# Minibinder variants against an IrrE N-terminal-like domain-containing protein

The target was a bacterial IrrE N-terminal-like domain-containing protein.

Target sequence: MTTQEKVENWFVPLSTEDLTLKQAHSQLDDFGLEQEDVPLIIQLVENPKFDLPGIDIFHGATNLETHDFIHILLGRGVMIKDEAFVLGFTMGSSNRVTTTEESLFGFITKHVYPKDYRFTDEDLEIFKDAVRLGFISDCQALAKVEYTKYLDWPLNKIRDDIGIEVELLKAYYAIEAKRYPHIKECNRNLVGF

Starting binder: MASPEARRRYAEARGSNSPHYLFVYVYLSPDGDSDDIREEYERSPEGQRFRRDHPRRARRAAR

A model of the two together, with the target as the first chain:
Amino acid sequence: MTTQEKVENWFVPLSTEDLTLKQAHSQLDDFGLEQEDVPLIIQLVENPKFDLPGIDIFHGATNLETHDFIHILLGRGVMIKDEAFVLGFTMGSSNRVTTTEESLFGFITKHVYPKDYRFTDEDLEIFKDAVRLGFISDCQALAKVEYTKYLDWPLNKIRDDIGIEVELLKAYYAIEAKRYPHIKECNRNLVGF
Amino acid sequence: MASPEARRRYAEARGSNSPHYLFVYVYLSPDGDSDDIREEYERSPEGQRFRRDHPRRARRAAR
């Protein structure tokens, strides 16, 4: 399917120099993905708009638009291992993730999500690595950044401003590619370097 | 004690001449759980330099 092939192949490489956040995000508009197309259980867990008052289920929860901006800035696509990395890194950047919260999220993504969205053990390994990487990163809490001010900024200028360190990401993506040499979304993230 | 394979991978990571890669390998690699390799890295000149240049990251990675 043309749409499925576009979704599977989409990402904005970290090496991309002359693209703004708005321009990068507009590439996703061609897929026709809408907030209501996301399974309800994923929306309840990952989107703070659906949190109960006074309850923050996960520190890395974001709405779909903010989630997409984070994918772009981390240089990841939208396949399962891309999602695992982005969710983990975002959660880790909050600096408030507990072992209990990480384990609960792992259980939900592995056993509760709809079958097409469930994490395998390998996906969960990437998620856990990403939580640690986000925790050791010097970046701002990515879920809390106000991205509207950056829409016209080049991607690398945004990364510099909020503290996303391309060299730290490149280091992990190189390890990831060696671990998962037959996984498409793990073997494209260093293109252009 | 780190296995011979873990030591070979560590030596390979050191040979990459990438301080970020070595740091991430030591703290986030599946084979980087070895306390021996972590301690050796932390005593090494390249480990001391990188951790001095990134003190907050070093503290958080130490768990």
């Amino acid at each position: 399917m043309t749409t499925q092939e576009k979704v599977e192949n989409w990402f904005v490489p970290l090496s991309t120099e002359d693209l703004t956040l708005k321009q990068a995000h507009s590439q996703l508009d061609d897929f026709g993905l809408e907030q209501e197309d996301v399974p309800l259980i994923i929306q309840l867990v990952e989107n703070p708009k659906f949190d109960l008052p006074g309850i923050d289920i996960f520190h890395g929860a974001t709405n779909l638009e903010t989630h997409d901006f984070i994918h772009i800035l981390l240089g990841r696509g939208v396949m399962i291992k891309d999602e695992a990395f982005v969710l983990g890194f975002t959660m880790g950047s909050s600096n408030r993730v507990t072992t209990t919260e990480e384990s609960l999220f792992g259980f939900i993504t592995k056993h509760v999500y709809p079958k097409d969205y469930r994490f395998t053990d390998e996906d969960l390994e990437i998620f856990k690595d990403a939580v640690r990487l986000g925790f050791i990163s010097d970046c701002q809490a990515l879920a809390k950044v106000e991205y509207t001010k950056y829409l016209d900024w080049p991607l690398n200028k945004i990364r510099d401003d909020i503290g996303i360190e391309v060299e730290l990401l490149k280091a992990y993506y190189a390890i990831e590619a060696k671990r998962y040499p037959h996984i498409k979304e793990c073997n494209r993230n260093l293109v252009g370097f | 004690m780190a296995s011979p394979e873990a030591r070979r991978r560590y030596a390979e990571a050191r040979g990459s001449n990438s301080p970020h890669y070595l740091f991430v390998y030591v703290y986030l690699s599946p084979d980087g759980d070895s306390d021996d390799i972590r301690e050796e890295y932390e005593r090494s000149p390249e480990g001391q330099r990188f951790r001095r240049d990134h003190p907050r990251r070093a503290r958080r990675a130490a768990r």

All structures and effects on binding were computed predictions, not measurements.

## Variant 1

Mutating the binder's arginine 56 to lysine and arginine 60 to serine left predicted binding about the same. In helix 5, Lys56 exchanged a salt bridge to target Asp138 for hydrogen bonds to Asn95 and the Ser137 backbone. Ser60 lost arginine's bonds to target Asn95 and Phe135 but formed a backbone bond with Arg132. The new contacts may have offset the losses. The starting design remained the incumbent.

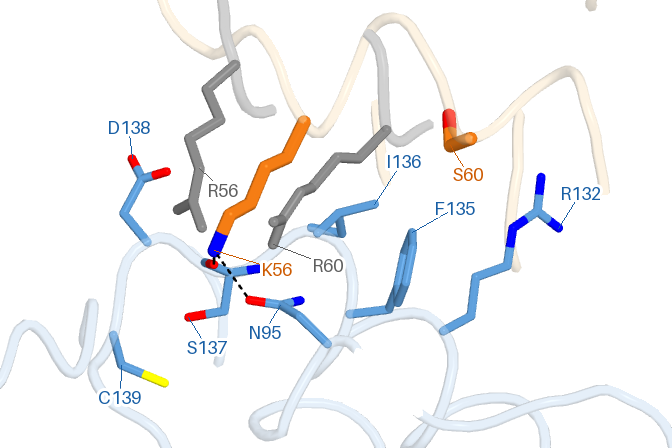
Arginine 56 to lysine and arginine 60 to serine near target Asn95, Ser137 and Asp138, with old side chains gray, new ones orange and target residues blue. Each close-up shows one of several predicted models, with close polar atoms joined by dashes; the text counts only contacts that most of the models share.

## Variant 2

Once valine 24 to alanine, leucine 28 to phenylalanine and arginine 57 to glutamine were introduced, predicted binding became tighter. In helix 2, Ala24 kept only target Ala171, while Phe28 extended leucine's contacts with Arg132 and Leu133 to Asp129, Ile136 and Tyr172. The ring plausibly filled space that valine had vacated beside Tyr172. Gln57 replaced salt bridges to target Asp138 and Glu165 with a hydrogen bond to Glu165. The three mutations, untested separately, were carried forward.

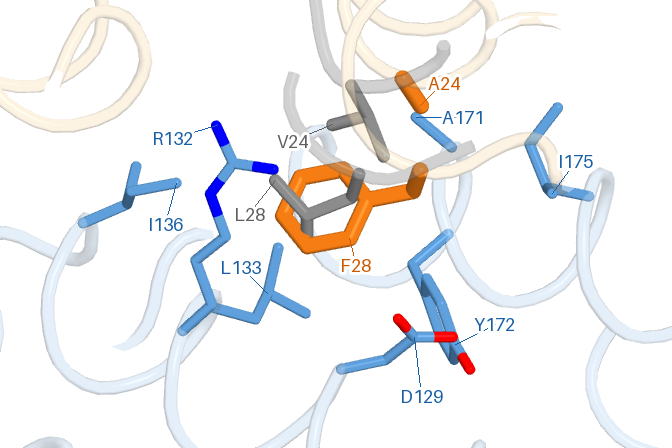
Leucine 28 to phenylalanine and valine 24 to alanine near target Leu133, Ile136, Ala171 and Tyr172.

## Variant 3

For alanine 24 to tyrosine, serine 29 to isoleucine and arginine 63 to leucine, the verdict was much poorer predicted binding. No reliable complex emerged. The binder's loop residues 29 and 63 had only grazed the target, whereas Ala24 lay against target Ala171, where a ring may not have fitted.

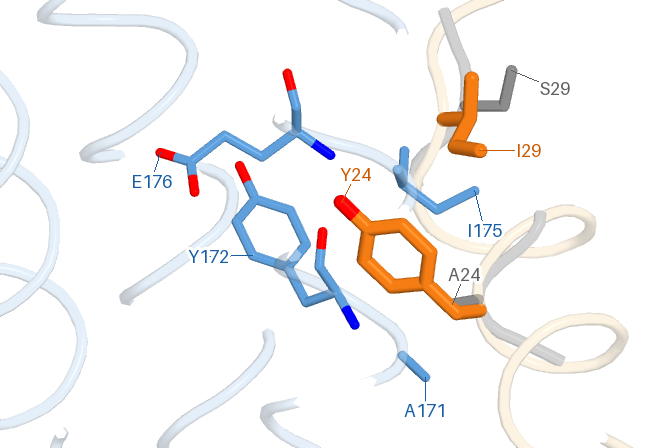
Alanine 24 to tyrosine and serine 29 to isoleucine, overlaid on the earlier pose near target Ala171 and Ile175.

## Variant 4

With alanine 24 to isoleucine, serine 29 to leucine and arginine 60 to methionine, binding was expected to be far poorer. Ile24 reached more of the target, but binder Phe23 and Tyr25 lost contact with target Leu168 and Ile175, suggesting a displaced helix. Leu29 made no lasting contact. Met60 retained packing on target Phe135 and Ile136 without arginine's hydrogen bonds.

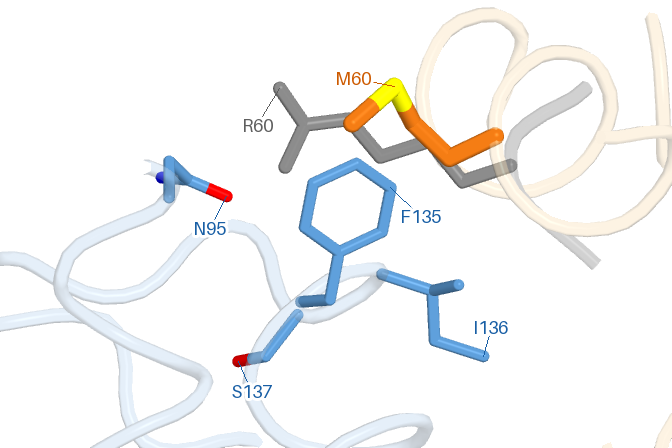
Arginine 60 to methionine near target Asn95, Phe135 and Ile136.

## Variant 5

Adding alanine 24 to glutamine, glutamine 57 to glutamate and alanine 61 to glycine made predicted binding much weaker. Gln24 hydrogen-bonded to the target backbone, but binder Phe23 and Tyr25 again lost their packing. Glu57 placed a negative charge beside target Glu165, probably replacing a hydrogen bond with repulsion. Gly61 lacked the methyl group that had touched target Ile136.

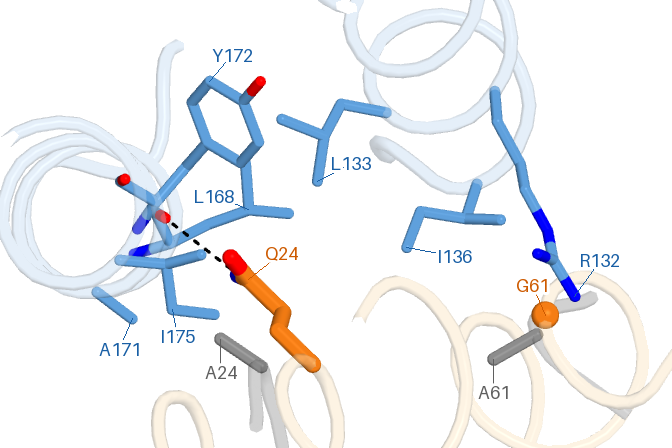
Alanine 24 to glutamine and alanine 61 to glycine near target Ile136, Leu168 and Tyr172.

## Variant 6

Once phenylalanine 23 to aspartate, tyrosine 27 to arginine and arginine 56 to glutamate were introduced, the design became a far weaker predicted binder. It could not be placed reliably. In the incumbent, these positions met target Leu168, Arg132 and Asp138, respectively, so a charge against a hydrophobic residue and repulsion between like charges were plausible causes.

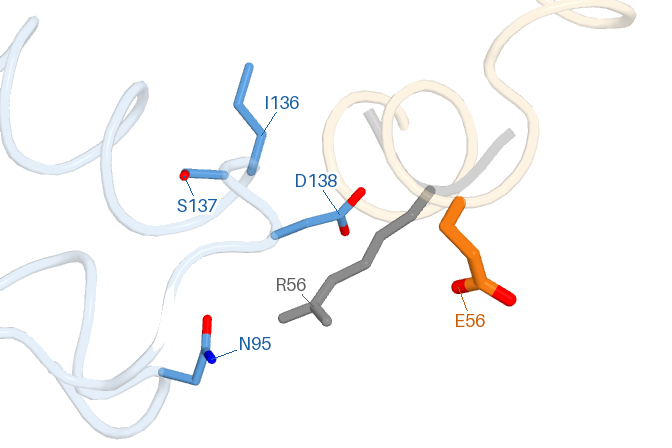
Arginine 56 to glutamate near target Ser137 and Asp138.

## Variant 7

The net result of tyrosine 27 to phenylalanine and glutamine 57 to leucine was little change in predicted binding. Phe27 preserved the backbone hydrogen bond with target Arg132, which needed no hydroxyl. Leu57 stayed against target Ile136 but lost Leu168 and the bond to Glu165, suggesting that this bond was dispensable. The incumbent was retained.

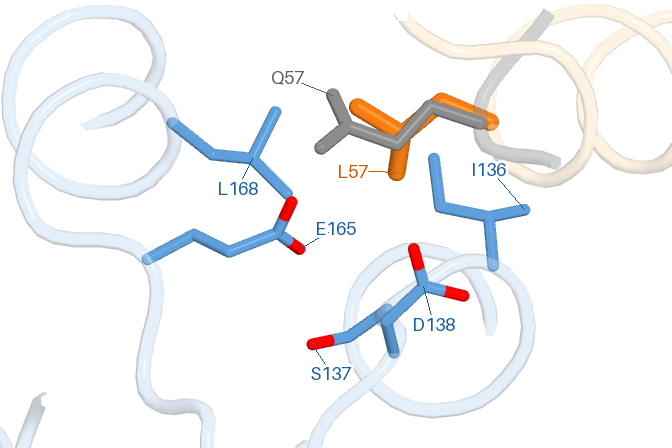
Glutamine 57 to leucine near target Ile136, Glu165 and Leu168.

## Variant 8

With phenylalanine 28 to aspartate, proline 30 to tryptophan and glutamine 57 to tyrosine, binding was likely to be much poorer, as modelled. No dependable binding mode was found. Aspartate was probably ill suited to the ring's site among target Leu133, Ile136 and Tyr172. The added bulk at binder positions 30 and 57, formerly against target Arg179 and Leu168, may also have contributed.

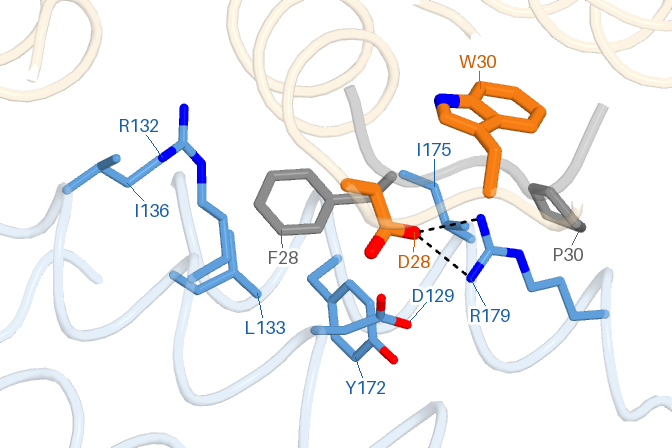
Phenylalanine 28 to aspartate and proline 30 to tryptophan near target Leu133, Tyr172 and Arg179.

## Variant 9

Adding glutamate 42 to leucine made predicted binding tighter. Neither side chain at this helix 3 position contacted the target consistently, so the contacts did not explain the gain. An effect on the binder's own fold or charge was possible. This variant became the incumbent.

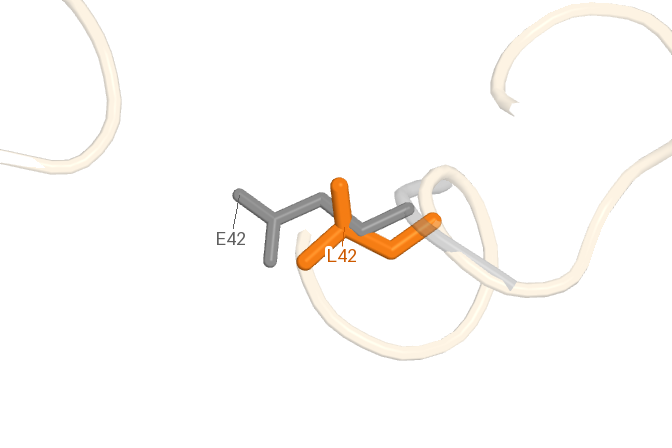
Glutamate 42 to leucine, with no target residue close enough to be drawn.

## Variant 10

Once tyrosine 27 to threonine, arginine 56 to leucine and arginine 60 to isoleucine were introduced, modelled binding became far weaker. Thr27 only brushed target Arg132. Leu56 and Ile60 both rested on target Ile136, without the former bonds to Asp138, Asn95 and Phe135. Variant 1 had tolerated losing both arginines, perhaps because its replacements were polar and Tyr27 remained.

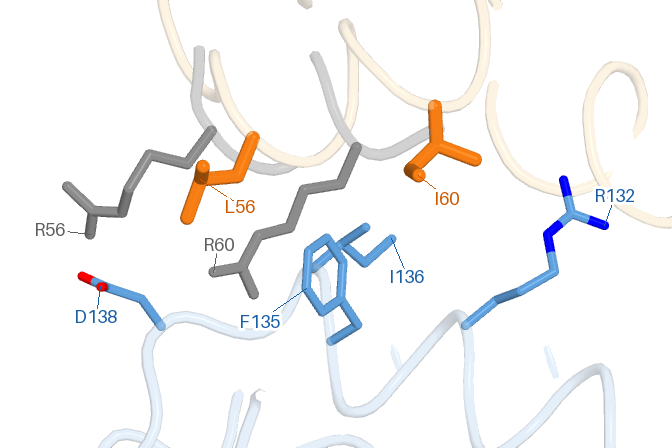
Arginine 60 to isoleucine and arginine 56 to leucine near target Ile136 and Asp138, with the old binder overlaid on the new pose.

## Variant 11

For histidine 20 to leucine, tyrosine 21 to phenylalanine and alanine 24 to leucine, the outcome was much poorer predicted binding. Leu20 kept histidine's contacts with target Glu167 and Leu168, while Phe21 could no longer hydrogen-bond to Lys178. Leu24 touched more target residues, yet binder Phe23, Tyr25 and Ser29 lost packing, again suggesting that bulk here shifted helix 2.

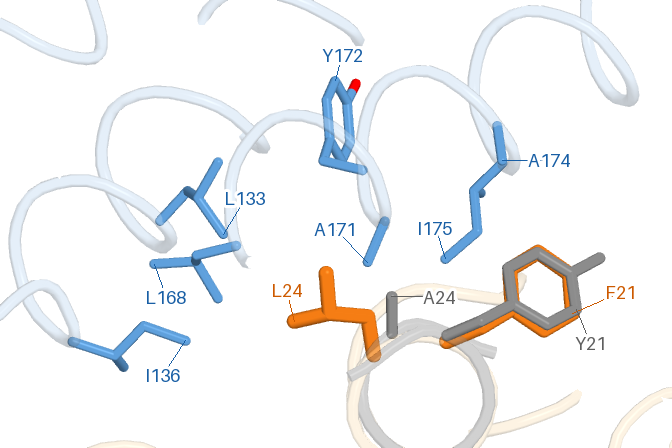
Tyrosine 21 to phenylalanine and alanine 24 to leucine near target Leu168, Ala171 and Ile175.

## Variant 12

With histidine 20 to asparagine, alanine 24 to glycine and phenylalanine 28 to leucine, binding was expected to be far poorer. The complex was not modelled with confidence. All three mutations shrank the face of helix 2. Leu28 had docked in the starting design alongside Val24, but with glycine it may have left the site underfilled and the helix less stable.

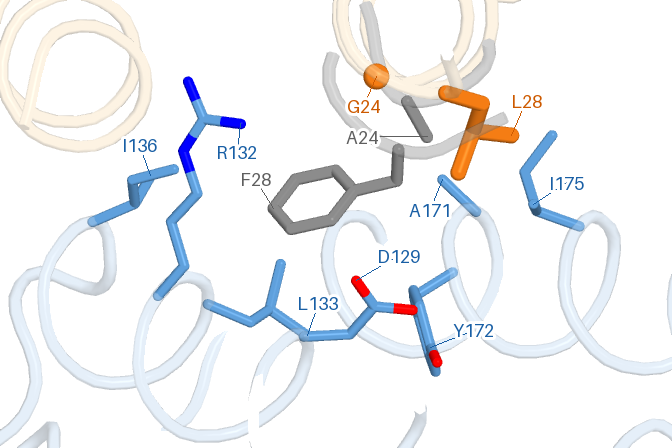
Phenylalanine 28 to leucine and alanine 24 to glycine, overlaid on the earlier pose near target Leu133, Ala171 and Tyr172.

## Variant 13

Adding tyrosine 25 to phenylalanine and arginine 51 to alanine strengthened predicted binding. Phe25 lay against target Ile175 as tyrosine had, and position 51, in helix 4, had no stable target contact either way. Binder Tyr21 even lost its hydrogen bond to target Lys178, so the contacts left the gain unexplained. Both mutations entered the incumbent.

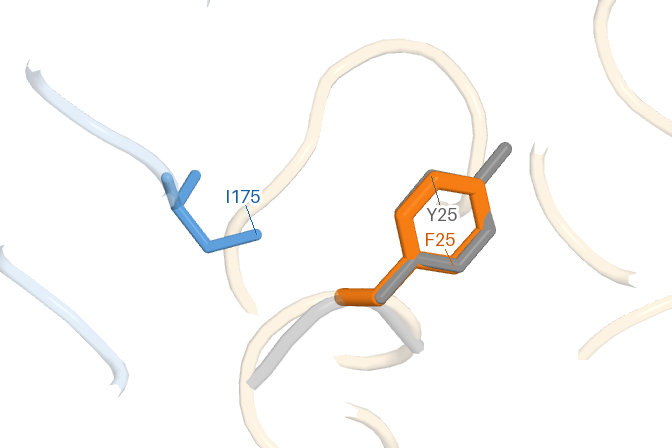
Tyrosine 25 to phenylalanine beside target Ile175.

## Variant 14

Once arginine 56 to histidine was introduced, predicted binding was neither clearly tighter nor weaker. His56 lost the salt bridge to target Asp138 but still packed against it and hydrogen-bonded to the Ser137 backbone. As in variant 1, another polar contact apparently sufficed. Arg56 was retained.

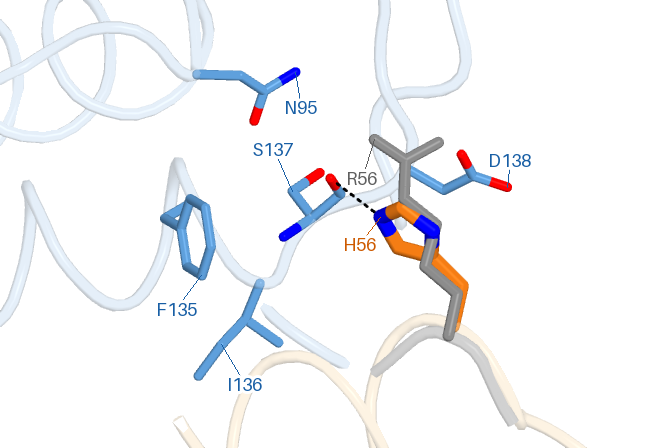
Arginine 56 to histidine near target Ser137 and Asp138.

## Variant 15

The net effect of phenylalanine 25 to valine and alanine 61 to glutamate was poorer predicted binding. Val25 scarcely reached target Ile175. Glu61 lost alanine's backbone bond with target Arg132 and its packing on Ile136, perhaps being too large and polar for that spot. New contacts, including a restored bond from binder Tyr21 to target Lys178, did not compensate.

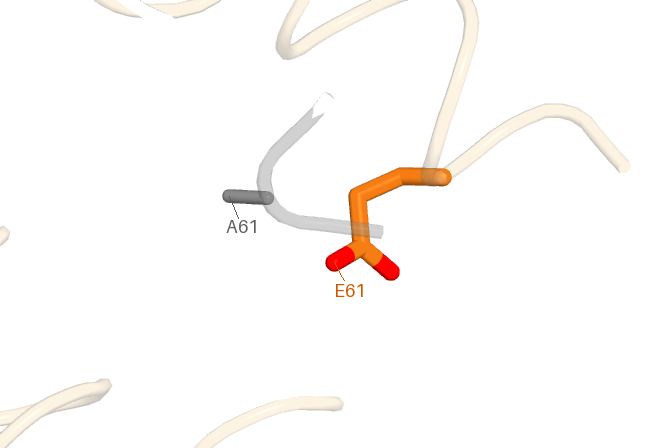
Alanine 61 to glutamate, with the old binder overlaid on the new pose and no target residue close enough to be drawn.

## Final design

Variant 13 was the best overall, with far better predicted binding than the start and a confidently modelled interface. It carried Ala24, Phe25, Phe28, Leu42, Ala51 and Gln57.

Final binder: MASPEARRRYAEARGSNSPHYLFAFVYFSPDGDSDDIREEYLRSPEGQRFARDHPRQARRAAR

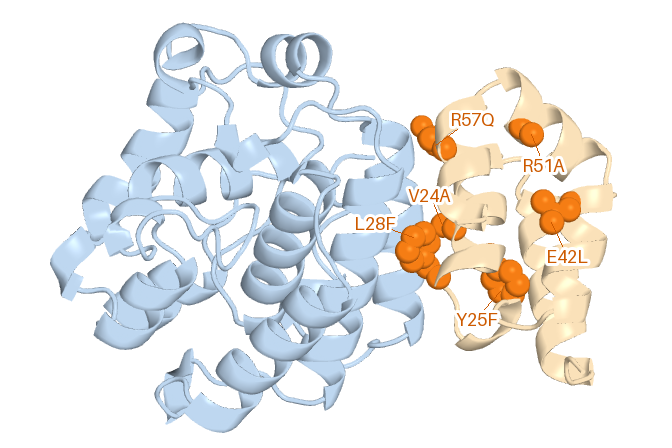
The final complex, with the target pale blue, the binder pale orange and side chains that differ from the start as orange spheres.

## What the predictions favored

Because most mutations came in groups, these preferences were largely inferred. Binder helix 2 carried the hydrophobic interface, with Phe28 against target Leu133, Ile136 and Tyr172, and a small Ala24 against Ala171. Aromatic residues suited binder positions 21, 23, 25 and 27, which met target Ile175, Leu168 and Arg132.

In binder helix 5, the predictions favored a hydrogen-bond donor at 56, a polar residue at 60, an uncharged glutamine or leucine at 57, and alanine at 61 against target Ile136. Away from the interface, Leu42 improved predicted binding, as did Ala51 together with Phe25.

The predictions disfavored glycine or anything larger than valine at binder position 24, even when contacts increased. They also disfavored charges against the hydrophobic patch, acidic residues near target Asp138 or Glu165, and arginine facing target Arg132.